# Side-chain preferences of a minibinder against a Woesebacteria NUDIX hydrolase

The starting design was a helical minibinder of 91 residues, which lay with its third helix across a NUDIX hydrolase from Candidatus Woesebacteria. All structures and binding changes described here came from a computational model's assessment of each interface, and none was measured.

Target sequence: MKDSKTFAVLATDVAVLTIDGGVLKVLLTEARSKNFTGMLTLPGGLVGHKERTQEAAIRILKETMTKTDYYNEQLYTFDDPGRDPEGRVVTVAYMMLVPGDEAKRIIRKDASWQAVKTLPKLAYDHNEVVNVAMKRLMGKLTYTNIVYALMPLEFTLSDLQKTYETALELTLDKRNFIKKIKSLNLVHKTTHKVEGSAHRPATLYKFGERKYTRVDLF

Starting design: MEKKLLEELIEILEEMKQLKEKLKKQRRNGNSSNLSNFLAIARKLLKKAIRILDQSNNPDHLRILDEIIEIFFEILREAQEMKKERKRRKR

A model of the two together, with the target as the first chain:
């Protein structure tokens, strides 16, 4: 005999990632629940009756961010029965990527960027959500061009290399990296150079289209 | 079809794990020969796994691919450390 219907509350949480100053960071806010007093959480909340999970994620992010039109994708469904002490809550998590040069100016006062490598224990299962997001970023960087979502409009090849090295936790050979990036036709020279450089100012580059596509990087 | 893709991904994951363990064993023995062969095998496994992604939108397959890629980078980092250790032993 089948059990009677059971219900779960649907939520969403967003791992918003950036690389700023050579450090991979995630956006956090203070937990609202008394069960997690003094702990940090990912931006998150309940999915309303008349919205899809991605729409809910964007609505919720507007509470912590002044701009939300960044690259994002659904990450995974986290459904451990014990993940929320207040009830049966299933969360559909998303990953969002923010360029490092925008990161500080787009967050509201009750949010902060925290280094992923030194995170404290977060509320709920949010440490696991961040870990899955880190692995997704590392994975997507090997076979897509999504690095564009972490970069300013114009950048040096050195900045681009450092972004990859930070996300992949790997030292890359400069000559091989430049050769590979150029062979993929991923970036184009601009006529601009780094301002304020007294000695051999570096050329600035840009991506052609900031649009998700498959590439063979490794 | 999806079950077959999952089985292929799990097989690749296990092969990548075994490759990592073999490399760690060589490092413990002070042996840094054949690093290029280890890296070539790891790259081959990586490419095979990525091609399976072209045939799947299943989020569980993507999670396994991400794990395969993580181990691939662990192998790369191990090999880089082994090269540094070889250089420090030279006079």
């Amino acid at each position: 005999m089948k059990d009677s219907k059971t219900f779960a509350v649907l939520a969403t949480d967003v791992a918003v990632l950036t690389i700023d100053g050579g450090v991979l960071k995630v956006l956090l806010t203070e937990a609202r629940s008394k069960n997690f007093t003094g702990m940090l959480t990912l931006p998150g909340g309940l999915v309303g009756h008349k919205e899809r999970t991605q729409e809910a994620a964007i609505r919720i992010l507007k509470e912590t961010m002044t701009k939300t039109d960044y690259y994002n994708e659904q990450l995974y469904t986290f459904d451990d029965p014990g993940r929320d002490p207040e009830g049966r809550v299933v969360t559909v998590a998303y990953m969002m990527l923010v360029p490092g040069d925008e990161a500080k100016r787009i967050i509201r006062k009750d949010a902060s960027w925290q280094a992923v490598k030194t995170l404290p224990k977060l509320a709920y299962d949010h440490n696991e959500v961040v870990n899955v997001a880190m692995k997704r970023l590392m994975g997507k960087l090997t076979y897509t061009n999504i690095v564009y979502a972490l970069m300013p409009l114009e950048f040096t090849l050195s900045d681009l290399q450092k972004t990859y090295e930070t996300a992949l936790e790997l030292t890359l050979d400069k000559r091989n990296f430049i050769k590979k990036i150029k062979s993929l036709n991923l970036v184009h020279k601009t006529t601009h150079k780094v301002e304020g450089s007294a000695h051999r100012p570096a050329t600035l580059y840009k991506f052609g289209e900031r649009k998700y596509t498959r590439v063979d990087l490794f | 079809m999806e079950k077959k893709l999952l089985e292929e991904l799990i097989e690749i994951l296990e092969e990548m794990k075994q490759l990592k363990e073999k490399l760690k064993k060589q490092r413990r023995n002070g042996n840094s020969s054949n690093l290029s062969n280890f890296l070539a095998i790891a790259r081959k496994l990586l490419k095979k796994a990525i091609r399976i992604l072209d045939q799947s939108n299943n989020p569980d397959h993507l999670r396994i691919l991400d794990e395969i890629i993580e181990i691939f980078f662990e192998i790369l980092r191990e090999a880089q450390e082994m090269k540094k250790e070889r250089k420090r032993r030279k006079r």

At the beginning of helix 3, Pro59, Asp60 and Arg63 met the target's Tyr76. In the middle, Asp66 and Glu70 formed salt bridges with the target's Arg136 and Lys135, respectively, while Ile69 and Phe73 covered the surface around its Met138. Further along, Arg77 and Gln80 hydrogen-bonded to the target backbone between Leu168 and Thr171. From helix 2, Ile50 and Leu53 rested on the target's Tyr143, and Asp54 paired with its Arg214.

Each mutant was built on, and compared with, the best design so far, termed the template. All mutations were in the binder; Leu75, Tyr76 and residues numbered above 100 belong to the target.

## The Lys135–Arg136 patch and its surroundings

The predicted interaction of L53M+L65I+D66F+E70D was far weaker than that of the template. Asp70 kept the salt bridge to Lys135, but Phe66, although it lay against Val132 and Lys135, could not pair with Arg136. Met53 and Ile65 largely withdrew from Tyr143. New helix 2 contacts with Thr142, Asp216 and Phe218 apparently did not compensate.

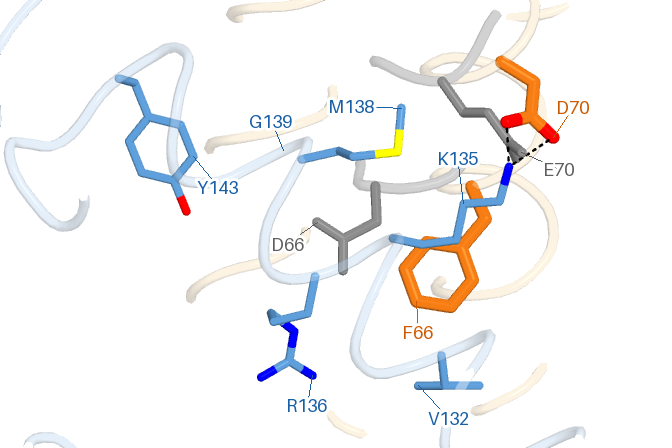
D66F+E70D near the target's Lys135 and Arg136, with old side chains in gray, new ones in orange and target residues in blue. Only one of the repeated predictions is pictured each time, with dashes for its possible hydrogen bonds; the text follows the consensus of the predictions, so the two can differ.

Introducing L53I+D60E+F73V+Q80M was predicted to leave binding essentially intact. The small Val73 retained Met138 and Leu170 but no longer reached Thr142, Leu168 or Phe218. Ile53 left Tyr143, and the hydrogen bonds from positions 60 and 80 disappeared. These contacts seemed dispensable here, but the template was retained.

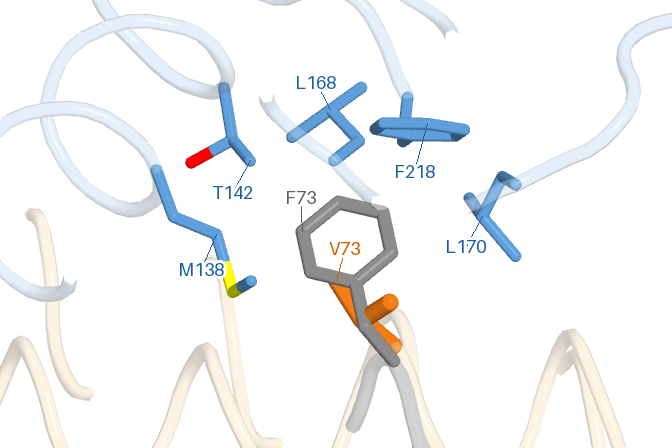
F73V among the target's Met138, Thr142, Leu168, Leu170 and Phe218.

The modelled effect of I50L+D60N+L62Y+E70M on binding was negative. Leu50, Asn60 and Tyr62 all preserved their predecessors' contacts. Met70 lay against Lys135 and Met138, while the binder's Glu67 took over the salt bridge to Lys135. With so little lost, the contacts did not explain the decline.

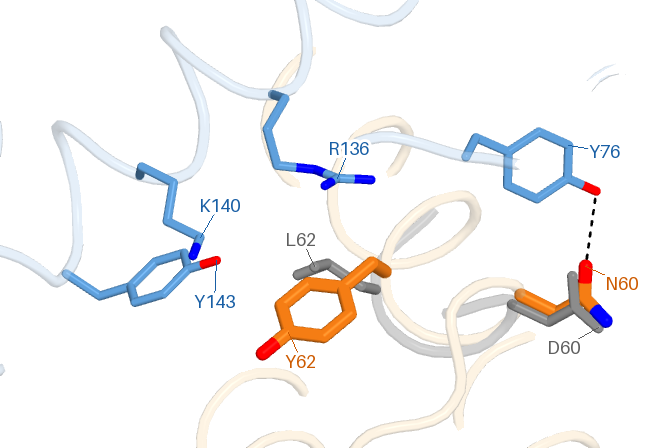
L62Y+D60N with the target's Tyr76, Arg136 and Tyr143.

## The Leu168–Thr171 segment and the ends of helix 3

R43F+R63E+E70Q+R77K was flagged for a large predicted loss of affinity. Arg77 had donated hydrogen bonds to the backbone of Leu168 and Glu169, whereas Lys77 only grazed this region. Glu63 gave up Val132, and Pro59 and Asp60 disengaged from Tyr76. Phe43 gained contact with Phe218 and Gln70 hydrogen-bonded to Lys135, but loosening both ends of the helix probably outweighed this.

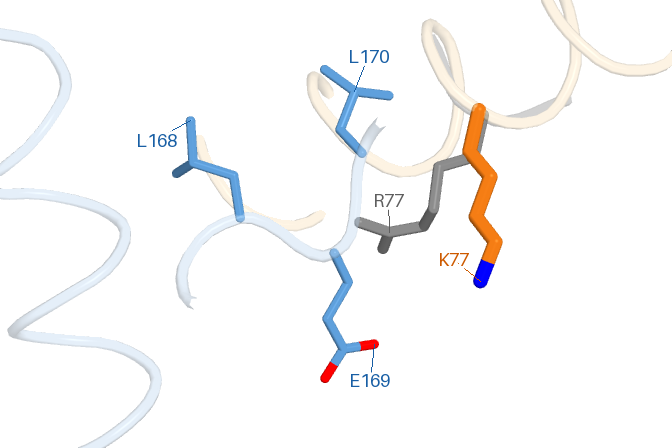
R77K beside the target's Leu168, Glu169 and Leu170.

The expected effect of I50V+L62A+R63L+R77Q on affinity was detrimental. Val50 still touched Tyr143 and added Arg214, Leu63 maintained the contacts with Tyr76 and Val132, and Gln77 bonded to the Glu169 backbone. Ala62, however, scarcely reached Arg136, and Leu53 slipped off Tyr143, so thinner packing in this area was a possible cause.

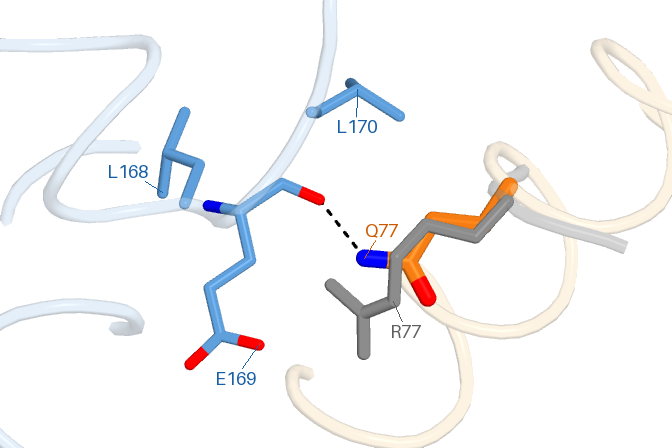
R77Q beside the target's Leu168, Glu169 and Leu170.

R63L+F73L+R77Q+Q80N was predicted to be a better binder, and it became the template. Leu73 retained Phe73's partners except Leu170, which Gln77 now covered. The amides of Gln77 and Asn80 both hydrogen-bonded to the Thr171 backbone. Leu63 rested on Tyr76, and Ile69 shifted from Met138 to Thr142. Because R63L and R77Q had also appeared in the preceding mutant, their value probably depended on the accompanying residues.

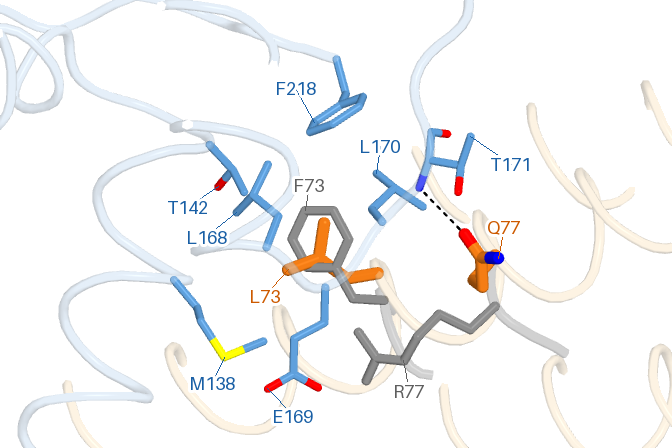
F73L+R77Q with the target's Met138, Thr142, Leu168 to Thr171 and Phe218.

The interaction made by L53G+L63F+D66G+Q77F was computed to lose much of the new template's strength, and no reliable binding arrangement emerged. The mutations removed the carboxylate that had paired with Arg136 and the amide that had bonded to Thr171. Glycine also tends to destabilize helices, so the scaffold itself may have suffered.

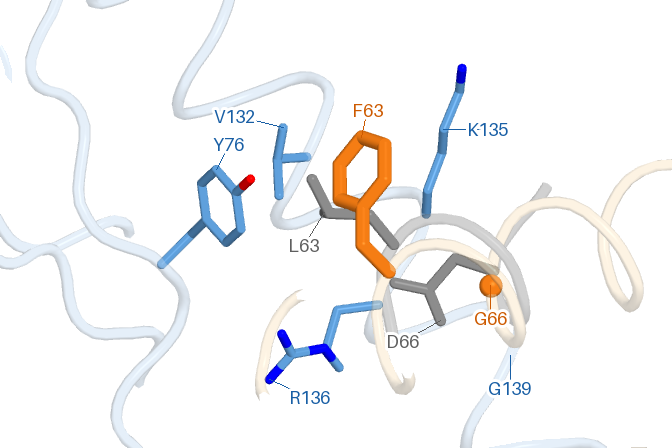
L63F+D66G near the target's Tyr76, Val132, Lys135 and Arg136.

## The surface from Lys135 to Tyr143

Introducing M1G+N31D+I50V+E70V was predicted to raise binding, and all four mutations were carried into the next template. Positions 1 and 31 lay away from the interface, and Val50 preserved the contact with Tyr143. Val70 gave up Glu70's salt bridge but lay against both Lys135 and Met138, while Glu67 paired with the lysine instead. Nonpolar packing with the charge supplied next door was a plausible benefit. Met70 had produced the same arrangement in a mutant predicted to be weaker, however, so this alone could not account for the gain.

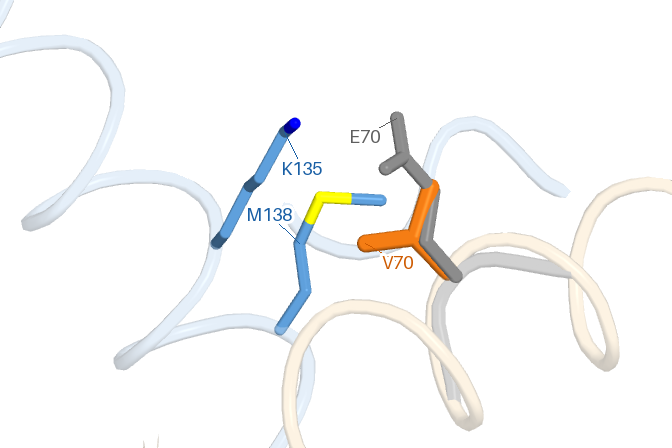
E70V against the target's Lys135 and Met138.

The computed effect of V50G+L63Q+I69E+Q77E on binding was strongly negative, and the model could not place the binder with confidence. Ile69 had lain over Gly139, Thr142 and Tyr143, where a glutamate would probably be shielded from water without a countercharge. Gly50 also removed a side chain from Tyr143, and Glu77 could not donate the hydrogen bond that glutamine had.

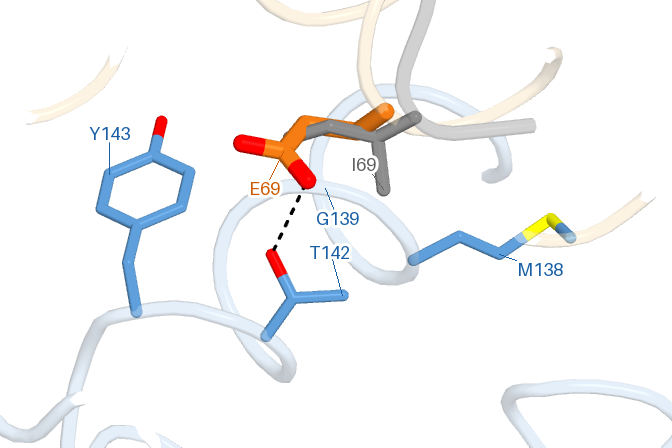
I69E facing the target's Met138, Gly139, Thr142 and Tyr143.

D60E+L62Q+L63D+F72A was flagged for a large loss of modelled affinity. Gln62 stayed on Arg136 and added a hydrogen bond to Tyr143. However, Glu60 and Asp63 both left Tyr76, Ala72 could not reach Phe218, and Asn80 lost its bond to Thr171. Since D60E had been tolerated earlier, the lost nonpolar packing at positions 63 and 72 was the likelier explanation.

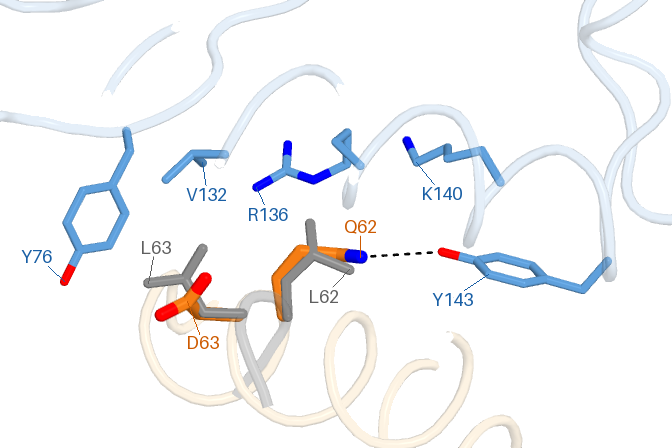
L62Q+L63D with the target's Tyr76, Arg136 and Tyr143.

The predicted effect of L62Y+D66Y+I69L+L73K on affinity was severely detrimental. The binder shifted on the target, and Tyr66 lay against Lys135 and Met138 with no bridge to Arg136. Lys73 abandoned leucine's largely nonpolar site for Leu170 and the Leu168 backbone, while Leu69 lost Gly139 and Tyr143. Tyr62 gained a hydrogen bond to Tyr143, but Leu63, Leu65 and Glu67 all lost contacts, suggesting a broadly disturbed fit.

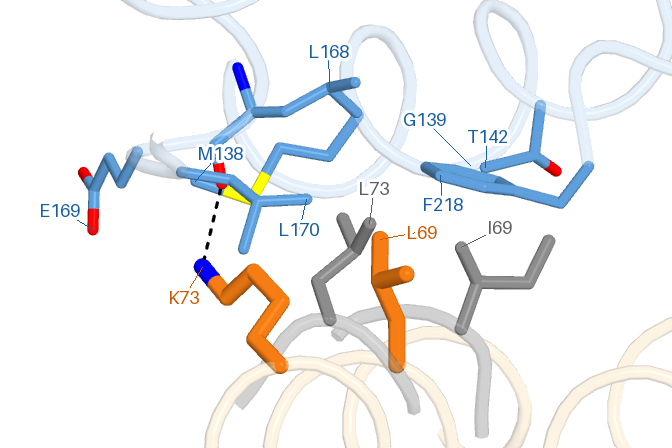
L73K+I69L with the target's Met138, Gly139, Thr142, Leu168 and Leu170.

R43K+D60E+D66Q+I69F was expected to be a much worse binder. Gln66 still hydrogen-bonded to Arg136 but lacked aspartate's complementary charge. Phe69 lost Thr142, and its bulk may have held the binder off the surface, since Val50 and Leu65 left Tyr143 and Val70 left Met138. Lys43 made no lasting contact, and Glu60 kept the bond to Tyr76.

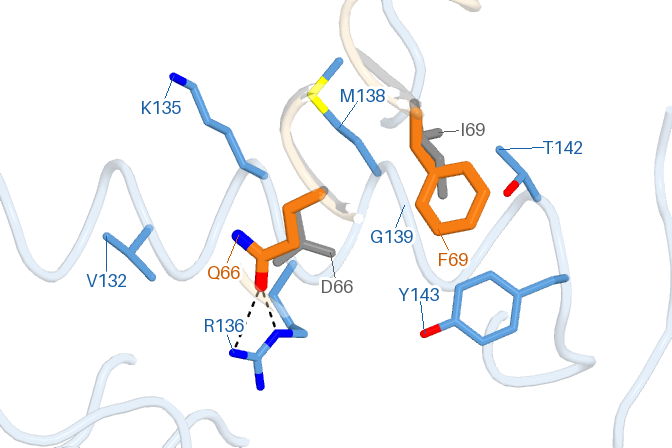
D66Q+I69F near the target's Lys135, Arg136, Gly139 and Tyr143.

The modelled interaction of L65V+D66N+L76R+Q77E fell far below that of the template, with no dependable structure for the complex. Asn66 retained aspartate's shape without its charge, and Val65 shortened a side chain that had touched Tyr143. The binder's Leu76, which had rested on Leu170 and Phe218, became charged, as did Gln77. Any of these changes could have contributed.

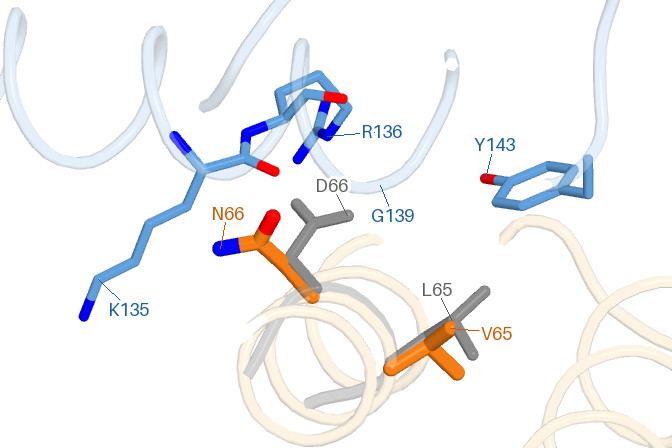
D66N+L65V, laid onto the template's pose, with the target's Lys135, Arg136, Gly139 and Tyr143.

## The margins at Tyr76 and Phe218

Introducing K3E+D60K+F72Y+R91Q left predicted binding about the same, and the template was kept. Tyr72 preserved the aromatic contact with Phe218 and added a hydrogen bond to its backbone, while Arg43 paired with Asp216. Against this, Leu73 and Leu76 lost Phe218, and Lys60 only brushed Tyr76. The terminal mutations lay outside the interface.

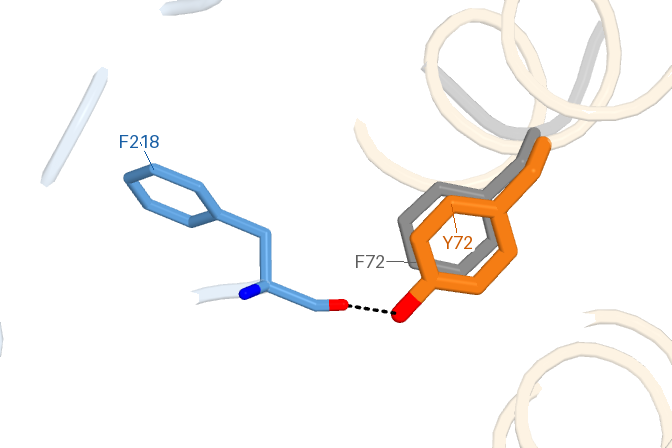
F72Y against the target's Phe218.

The computed effect of E2D+S36A+L39K+D60K on binding was neutral, and none of its mutations was carried forward. Only position 60 had touched the target, making this the clearest test of its hydrogen bond to Tyr76. That bond vanished despite little overall change, suggesting that it contributed little.

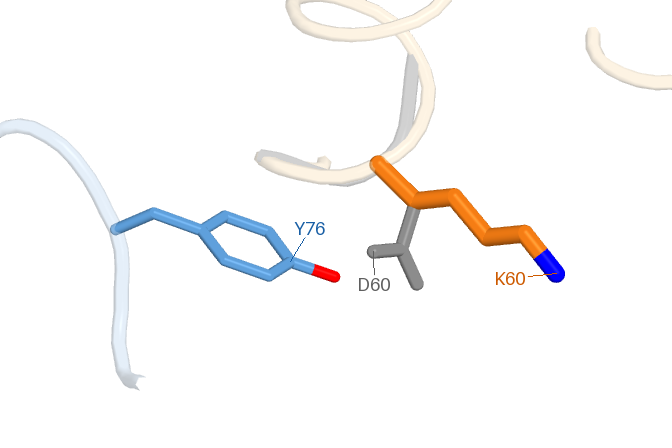
D60K beside the target's Tyr76.

L46M+L53Y+L62Y+I69L was flagged for a predicted loss of affinity. Met46 and Tyr53 turned glancing contacts with Phe218 and Tyr143, respectively, into closer packing. Meanwhile, Tyr62 drew away from Arg136 and Leu69 lost Thr142. Additional helix 2 contacts apparently could not make up for a poorer fit along helix 3.

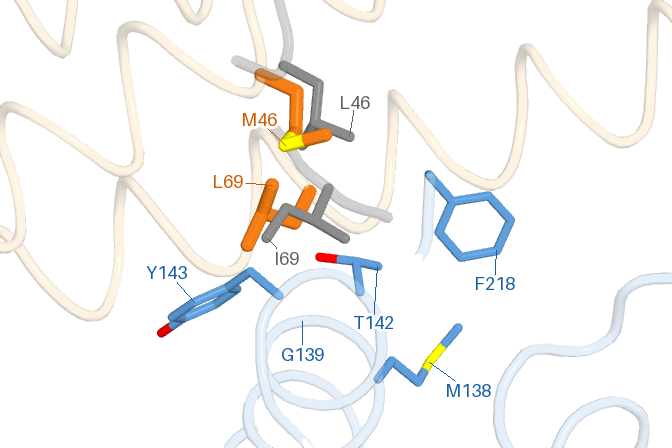
I69L+L46M with the target's Gly139, Thr142, Tyr143 and Phe218.

## The site between Met138 and Leu170

The expected effect of L53A+L65M+L73Q+N80L on affinity was strongly detrimental. Gln73 kept Met138 but exchanged its packing on Thr142 and Phe218 for Leu170 and hydrogen bonds to the backbone of Leu168 and Glu169. Met65 stayed on Tyr143, whereas Ala53 made no contact. Neither Gln77 nor Leu80 bonded to Thr171. As with lysine, new backbone bonds from position 73 seemed a poor substitute for nonpolar packing.

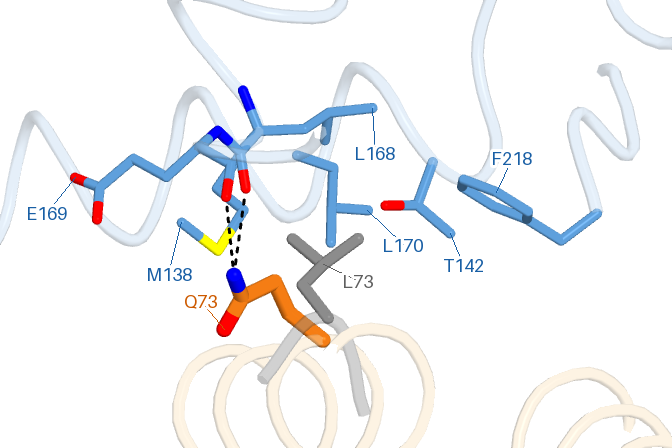
L73Q among the target's Met138, Thr142, Leu168, Glu169, Leu170 and Phe218.

P59M+L63W+L65V+L73V was predicted to be a far worse binder. The larger Met59 and Trp63 extended their contacts to Leu75 and Val132, respectively, but Val65 barely reached Tyr143 and Val73 lost Thr142 and Phe218. Val70 left Met138, and Gln77 switched from the Thr171 backbone to that of Glu169. Valine at position 73 had been tolerated in the starting background, so the other mutations or the changed context probably mattered.

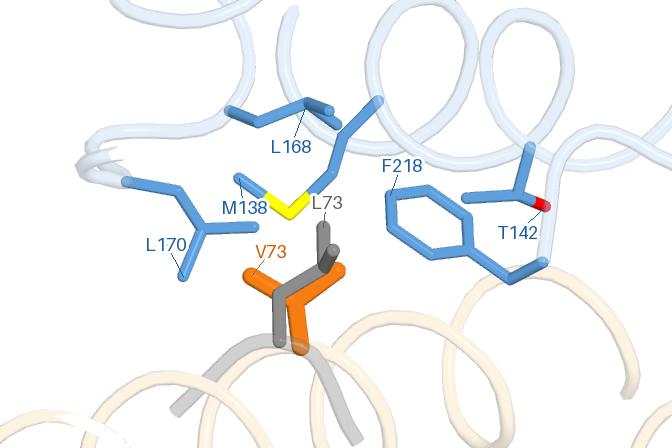
L73V among the target's Met138, Thr142, Leu168, Leu170 and Phe218.

## The interface as a whole

The best design was the template carrying M1G+N31D+I50V+R63L+E70V+F73L+R77Q+Q80N. Its interface was modelled with confidence, and its predicted binding exceeded that of the starting design.

Final design: GEKKLLEELIEILEEMKQLKEKLKKQRRNGDSSNLSNFLAIARKLLKKAVRILDQSNNPDHLLILDEIIVIFLEILQEANEMKKERKRRKR

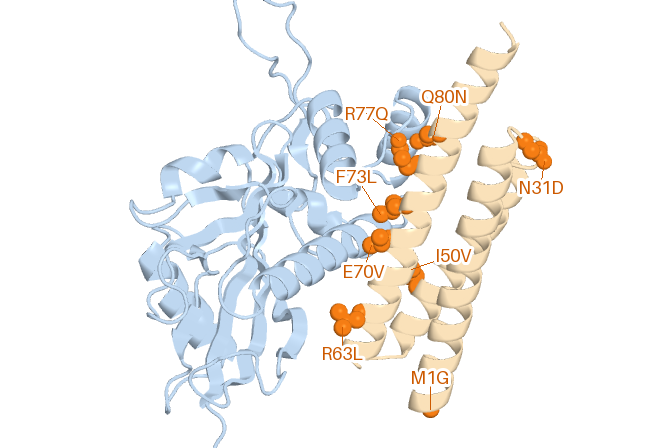
The final complex, with the target in pale blue, the binder in pale orange and side chains that differ from the start as orange spheres.

Because mutations were always combined, preferences at single positions remained inferences. The predictions favored an interface carried by helix 3, with Asp66 paired to the target's Arg136 and Ile69 seated over Gly139, Thr142 and Tyr143. Every mutant altering either position fared worse, as did those altering Leu62 or Leu65, which lay on Arg136 and Tyr143.

Around this center, the predictions favored nonpolar side chains of modest size: Val50 on Tyr143, Leu63 on Tyr76, Val70 on Lys135 and Met138, Leu73 between Met138 and Phe218, and Leu76 on Leu170. An aromatic residue at position 72 suited Phe218, and the amides of Gln77 and Asn80 suited the Thr171 backbone. Glu67 and Asp54 supplied countercharges to Lys135 and Arg214, although neither was mutated, while position 60 tolerated either charge.

The predictions disfavored removing the charge at position 66, placing polar or charged side chains at positions 69, 73 or 76, putting acidic or bulky aromatic residues at positions 63 or 77, and introducing glycine into the contacting helices. Extra peripheral contacts did not appear to repay a disturbed fit at the center.